# A helical minibinder on the face of a Streptomyces acyl carrier protein

The surface that this binder covers is a strip of leucine, valine and alanine side chains along one helix of a Streptomyces acyl carrier protein. Beside it, a neighbouring stretch of chain presents an isoleucine and a tryptophan, and glutamates lie around the rim. An 88-residue minibinder lays its second and third helices across this surface.

Target sequence: MDELMTRVADIARRHLPPESSTALSDPDAELTAAGLESLLVVALLVDLEQELSVTFPAELIQWDTFRSVRSISRAVAGLRPAPATGDTTA

Starting binder: SNEAKKYLEKKLDQAEEDLKEVREAVENGSETEEEIKEELRSILYNLLDAVVRVGDEIEEEEIKEVDEIIDDVFEVIELFVKKFGINN

In silico complex, binder last:
């Protein structure tokens, strides 16, 4: 998760102006407060799918999913065809 | 340019029409869950593609219009999730 969150933050940083990128140091910071508006969310979605080799099903394309780096990272973790990690704790 | 503006207006009009149809399908159950998922994703991808093609020529007013349509798409997705009991 920390590694994935770092990767997600790096991808998200591409869609924000440099002055906003400091907010991405906090995985719980609201991305809309950092300037991530609706169009940029869709652009981020596409980049995440391409860079991380995942496909977001429509049910995950919601504001709650893209609220923060942490929320994006948890959604991606559930979609990735990664090696079995065994960390699916409740 | 006038060409870029016409192209974008056409794509936005199409997105609004498509979204209206998908919203009706969600509300009345006229399409399968899979059909609705694909249509919602397609609307978003087509909008982004149109914006990318217009590139630097897009005006702030047009970005705002795109943002409003995307907000509406997210609203329909929320309705879809509630109706079909789909949670993450």
């Amino acid at each position: 998760m920390d590694e994935l969150m770092t990767r997600v933050a790096d991808i998200a940083r591409r869609h924000l102006p440099p002055e906003s990128s400091t907010a991405l140091s906090d995985p719980d910071a609201e991305l809309t407060a950092a300037g991530l508006e609706s169009l940029l969310v869709v652009a981020l979605l596409v980049d995440l799918e391409q860079e991380l080799s995942v496909t977001f099903p429509a049910e995950l394309i919601q504001w709650d999913t893209f609220r923060s780096v942490r929320s994006i990272s948890r959604a991606v973790a559930g979609l990735r065809p990664a090696p079995a990690t065994g960390d699916t704790t409740a | 340019s006038n060409e870029a503006k016409k192209y974008l207006e056409k794509k936005l009009d199409q997105a609004e029409e498509d979204l209206k149809e998908v919203r009706e399908a969600v509300e009345n159950g006229s399409e399968t869950e899979e059909e609705i998922k694909e249509e919602l994703r397609s609307i978003l991808y087509n909008l982004l593609d149109a914006v990318v093609r217009v590139g630097d020529e897009i005006e702030e007013e047009e970005i705002k219009e795109v943002d409003e349509i995307i907000d509406d798409v997210f609203e329909v997705i929320e309705l879809f999730v509630k109706k079909f009991g789909i949670n993450n």

All structures and binding outcomes here are computed predictions, and none has been measured in an experiment. Each step mutates the running best, which is at first the starting binder.

## The polar rim beside helix 2

Once the binder takes on R41->Y, it is predicted to hold the target far more loosely. The arginine, on helix 2, forms a salt bridge with target E49 and a hydrogen bond to the backbone of target F56. The variant has no reliably modelled position on the target, plausibly because tyrosine lacks the charge and flexible reach behind those links and nothing makes up for them.

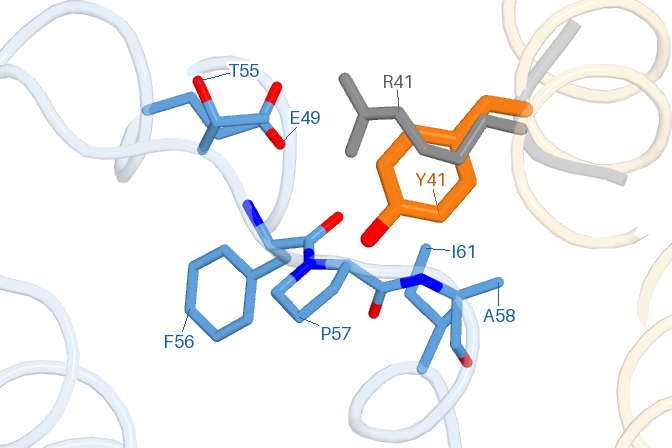
R41->Y overlaid on the earlier pose, with the old side chain gray, the new one orange and target residues, including E49 and F56, blue. In every panel, a dashed line is a polar contact in that particular model; a bond that most other predictions lack is treated as absent in the text.

Taken together, I77->V and N88->W are expected to bind much less tightly than the running best. Binder I77, on helix 3, rests against target I61, while N88 lies in a loop with no lasting partner. The variant cannot be placed with confidence. Either shortening a hydrophobic contact or adding a bulky ring at the chain end could be responsible.

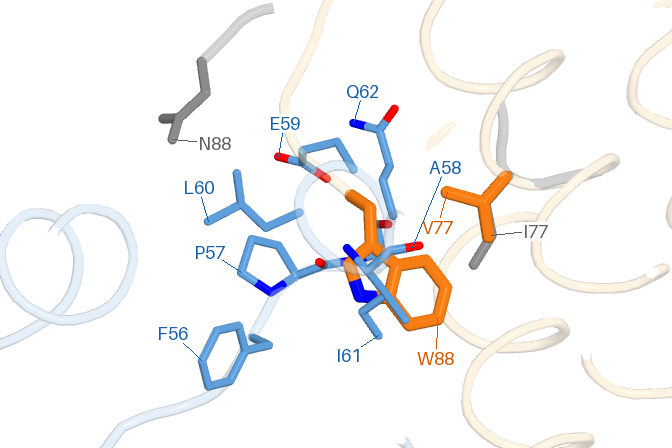
I77->V and N88->W overlaid on the earlier pose, near target A58, E59 and I61.

Set against the running best, L40->D falls far short in predicted binding. This helix 2 leucine only grazes target A58, so lost contact hardly explains why the binder's placement becomes uncertain. A carboxylate may be costly in a sheltered spot, or unwelcome near an acidic target surface.

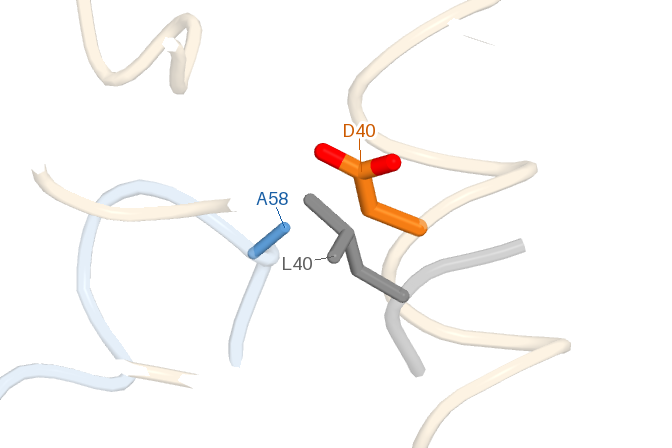
L40->D overlaid on the earlier pose, beside target A58.

## The hydrophobic centre and its neighbours

Following F74->W, the target is predicted to be bound far worse than by the running best. Binder F74 reaches from helix 3 into a cluster formed by target V41, I61, Q62 and W63. No dependable arrangement emerges for tryptophan, which suggests that the site fits a phenyl ring closely and has little room for a fused one.

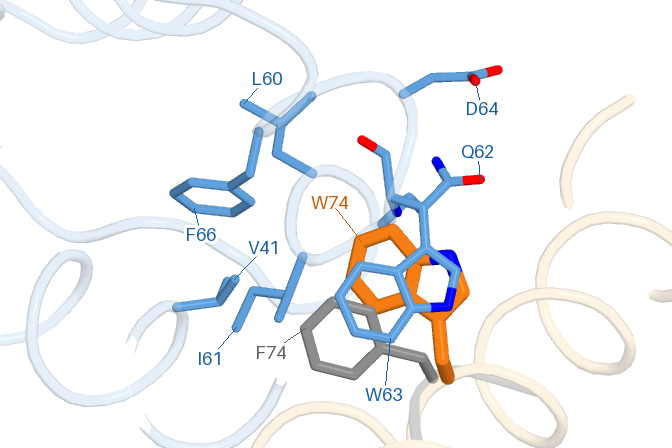
F74->W overlaid on the earlier pose, among target V41, I61, Q62 and W63.

With Y45->W and F74->Y in place, modelled binding is much weaker. Binder Y45, on helix 2, lays its ring on target V46 and hydrogen bonds to target E49. Tryptophan removes the hydroxyl that makes this bond, while tyrosine at 74 brings a hydroxyl into a largely nonpolar site. The complex is too uncertain to show new contacts, and either mutation could be at fault.

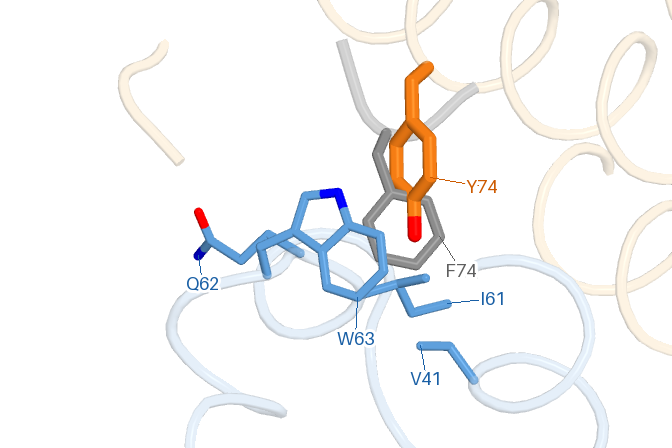
F74->Y with target V41, I61, Q62 and W63.

Once I70->V is introduced, the computed grip on the target loosens greatly. The isoleucine, on helix 3, nestles against target S38, L39 and V42. Valine is only one carbon smaller, yet the variant finds no convincing position, so the full length of isoleucine seems necessary to fill this space.

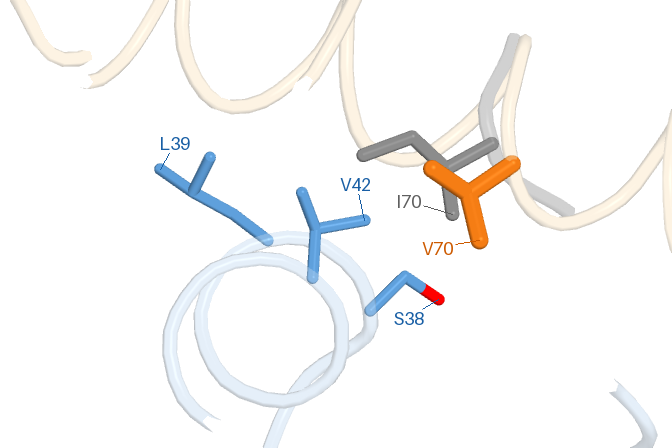
I70->V with target S38, L39 and V42.

As a pair, D67->H and I77->D are expected to bind far less tightly than the running best. Binder D67, on helix 3, touches target S38 and hydrogen bonds to the backbone of L39, close to the like charge of E37. Histidine may not preserve that geometry, and aspartate at 77 would put a charge against the hydrophobic target I61. With no trustworthy placement, the two effects cannot be separated.

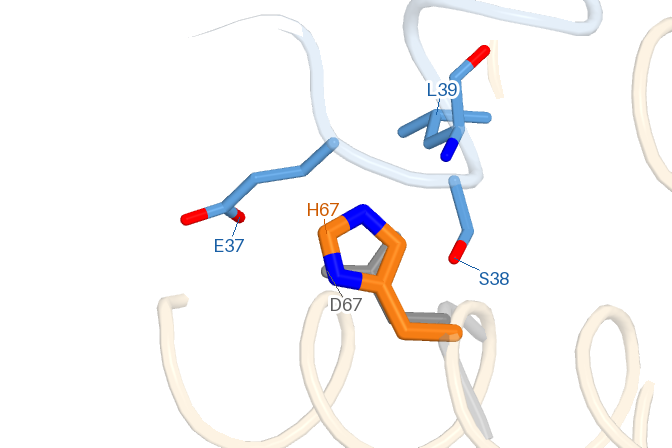
D67->H overlaid on the earlier pose, near target E37, S38 and L39.

## Between target E49 and I61

In predicted binding, Y45->K trails the running best by a wide margin. Lysine could in principle pair with target E49, but it lacks the flat ring that covers target V46, and the modelled complex is unreliable. A complementary charge appears to be no substitute for tyrosine's combination of packing and hydrogen bonding.

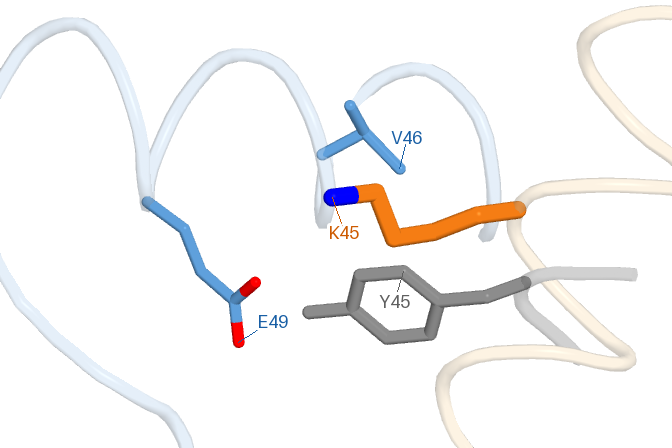
Y45->K with target V46 and E49.

After R41->S, the target is expected to be held far more weakly. Serine is too short to span target E49 and the F56 backbone as arginine does. Losing these links with nothing in return probably explains why the binder has no well-defined position.

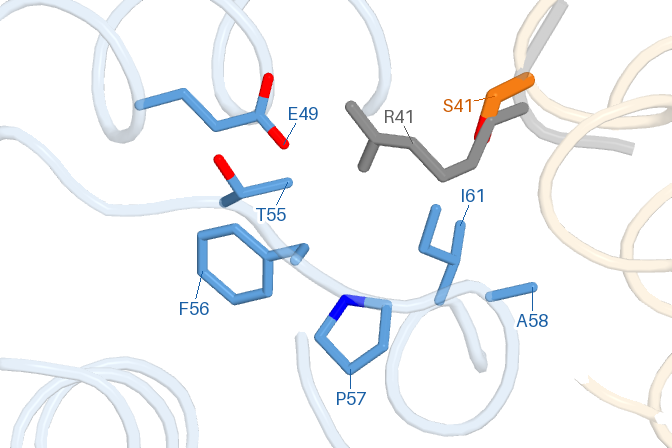
R41->S overlaid on the earlier pose, near target E49, F56 and A58.

With R41->S and I77->F in place, the target is predicted to be engaged about as well as by the running best. Binder S41 makes no persistent contact, but F77 covers target A58 as well as I61. Elsewhere, binder I70 gains target W63 and binder V81 gains A58, while binder K37 loses its salt bridge to E59 and binder L44 leaves I61. Since the serine alone fares so poorly, the recovery can be assigned to the phenylalanine, probably through its broader hydrophobic contact. The pair brings no net gain and is not carried forward.

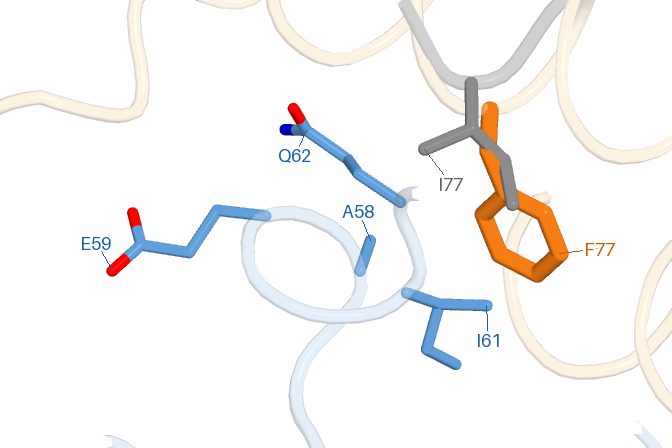
I77->F with target A58, E59, I61 and Q62.

Once R41->H and Y45->F are made, the binder is predicted to attach far more loosely, and its position is in doubt. Histidine is shorter than arginine and mostly uncharged, and phenylalanine lacks tyrosine's hydroxyl. Together they probably deprive target E49 of its polar partners, though the share of each is unknown.

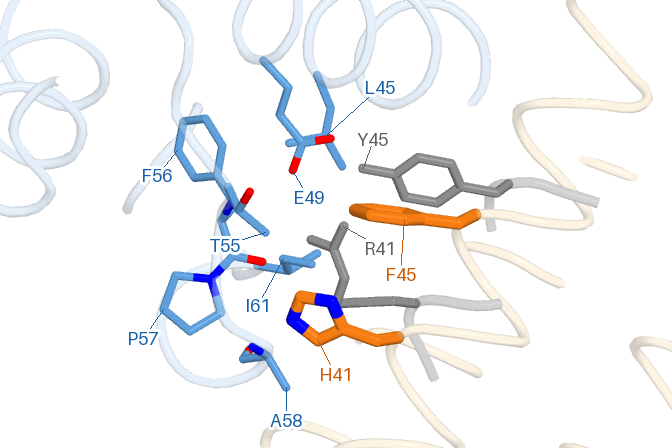
R41->H and Y45->F with target L45, E49 and F56.

## Along the nonpolar strip

Taken together, L44->F and L48->Y are expected to bind less tightly than the running best. On helix 2, L44 meets target V42 and I61, and L48 meets target V42, A43 and V46. The rings keep these partners, and F44 adds target L45. Binder I77 also gains target A58 and E59, but binder I70 loses target L39. The extra bulk may shift the binder, adding contact in one place at the expense of fit in another.

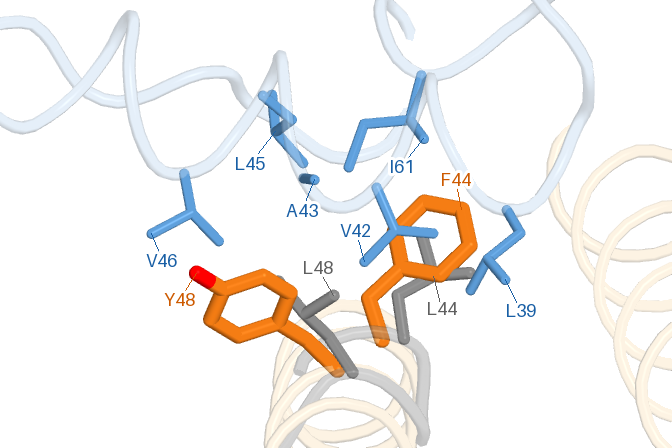
L44->F and L48->Y with target V42, A43, L45, V46 and I61.

Compared with the running best, F74->A does far worse in modelled binding, with no secure placement. A methyl group would leave empty most of the space among target V41, I61, Q62 and W63. Alongside the tryptophan result, this points to a site that selects for size and shape.

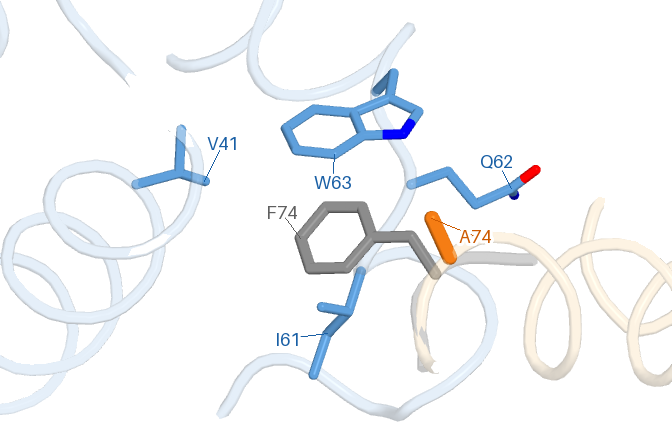
F74->A overlaid on the earlier pose, among target V41, I61, Q62 and W63.

Following L40->F and R41->M, the target is predicted to be bound about as well as before. Binder F40 has no regular partner, and M41 trades arginine's polar links for packing against target I61. Binder L44 loses its own contact with I61, and binder K37 gives up the salt bridge to target E59 while coming to rest on P57. Hydrophobic contact may again be compensating for the arginine, although neither mutation is tested alone. The starting binder remains the running best.

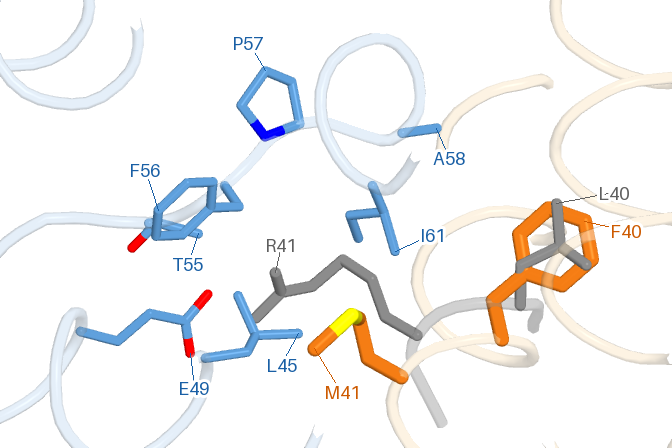
L40->F and R41->M with target E49, F56, A58 and I61.

With L44->V and V51->I in place, computed binding is far poorer. The first mutation shortens the side chain that bridges target V42 and I61, and the second enlarges the helix 2 residue that meets target L39. A gap, a crowded contact or valine's weaker liking for helices could each contribute, but the complex is too poorly defined to decide.

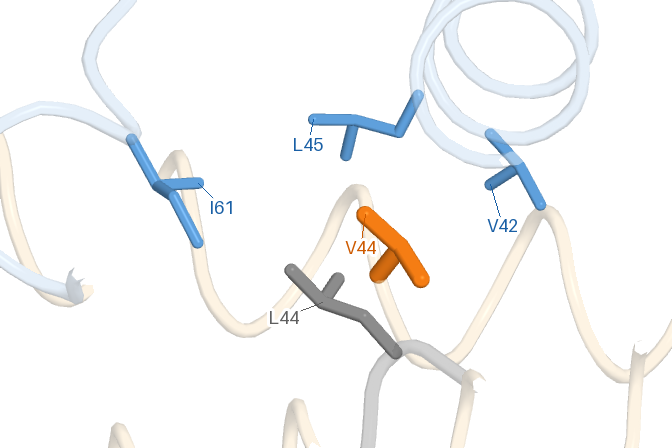
L44->V with target V42, L45 and I61.

## Behind the contact face and around its edges

Once L12->Y is introduced, the binder is predicted to hold the target more tightly. Position 12 lies on helix 1, where neither leucine nor tyrosine keeps contact with the target. Binder F74 newly touches target S38, but the contacts do not really explain the gain. An indirect effect on how the helices sit together is possible. This variant becomes the running best.

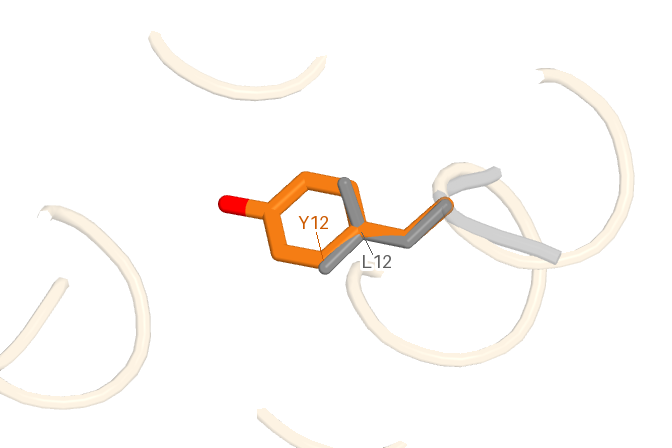
L12->Y, with no target residue near enough to be drawn.

Added on its own, D67->N is expected to give tighter binding than the running best. Aspartate at this position faces the negative charge of target E37. Asparagine, nearly identical in shape but neutral, keeps the hydrogen bond to the target L39 backbone and forms another with E37. A likely repulsion thus becomes an attraction, and N67 is carried forward with Y12.

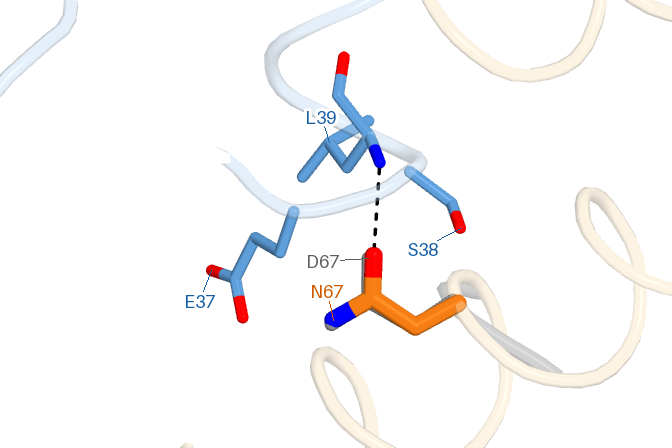
D67->N with target E37, S38 and L39.

Set against the running best, the pair V52->R and V81->K comes out ahead in predicted binding. On helix 2, V52 has no stable contact, whereas arginine just brushes target H15, A43 and D47. On helix 3, K81 keeps valine's contact with target E59 and adds a hydrogen bond to target Q62. Both bring positive charge towards the acidic rim, which may help, but neither can be credited separately. Both are kept.

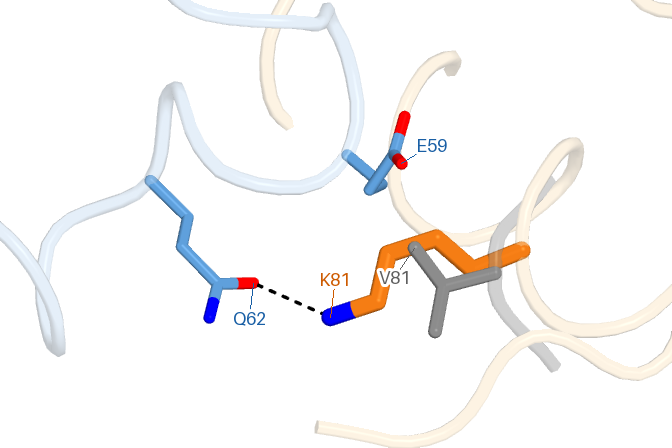
V81->K with target E59 and Q62.

Following F80->W, the target is predicted to be bound worse than by the running best. The phenylalanine, on helix 3, only skims target E59, while tryptophan lies against both A58 and E59. Binder K37 gains target P57 and binder K81 bonds to the E59 backbone, but binder L40 loses its packing against A58. The larger ring may displace a better-fitting neighbour, though the contacts give no clear cause. F80 stays.

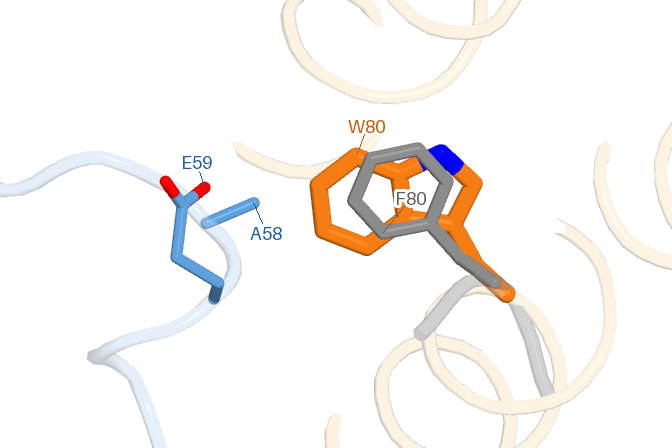
F80->W with target A58 and E59.

## The interface as a whole

The best design carries L12->Y, V52->R, D67->N and V81->K, and it is predicted to bind far better than the starting binder, with a confidently modelled interface.

Final binder: SNEAKKYLEKKYDQAEEDLKEVREAVENGSETEEEIKEELRSILYNLLDAVRRVGDEIEEEEIKEVNEIIDDVFEVIELFKKKFGINN

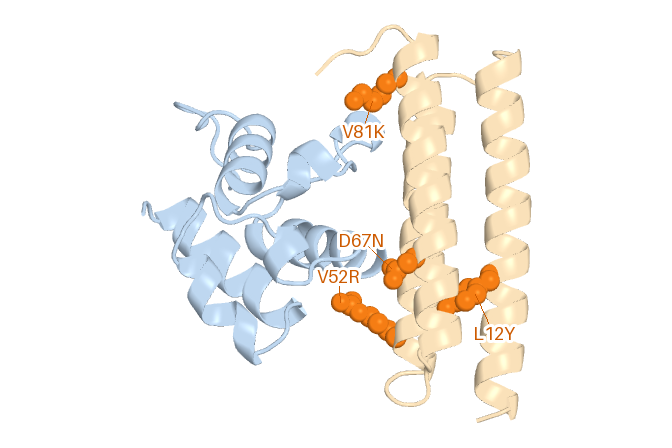
The whole final complex, with the target pale blue, the binder pale orange and the side chains that differ from the start as orange spheres.

The predictions favor a closely fitted hydrophobic centre. On the binder, that means phenylalanine at 74 against target V41, I61 and W63, isoleucine at 70 against target L39 and V42, and the aliphatic set L44, L48 and V51 along the target helix. Both a larger and a smaller residue fare badly at 74, as does a small trim at 70. Binder positions 40 and 77 are best kept nonpolar, since the variants with aspartate at either are predicted to bind far worse.

At the rim, the predictions favor partners for the target's glutamates: binder R41 and Y45 for E49, K37 and K81 near E59, and a neutral amide at 67 for E37. The arginine at 41 can be replaced when new hydrophobic packing accompanies the change, as with phenylalanine at 77, but only to break even. Away from the interface, tyrosine is preferred to leucine at 12. The things to avoid are like charge beside the acidic rim, polar links removed without compensation, and added bulk where the fit is already close.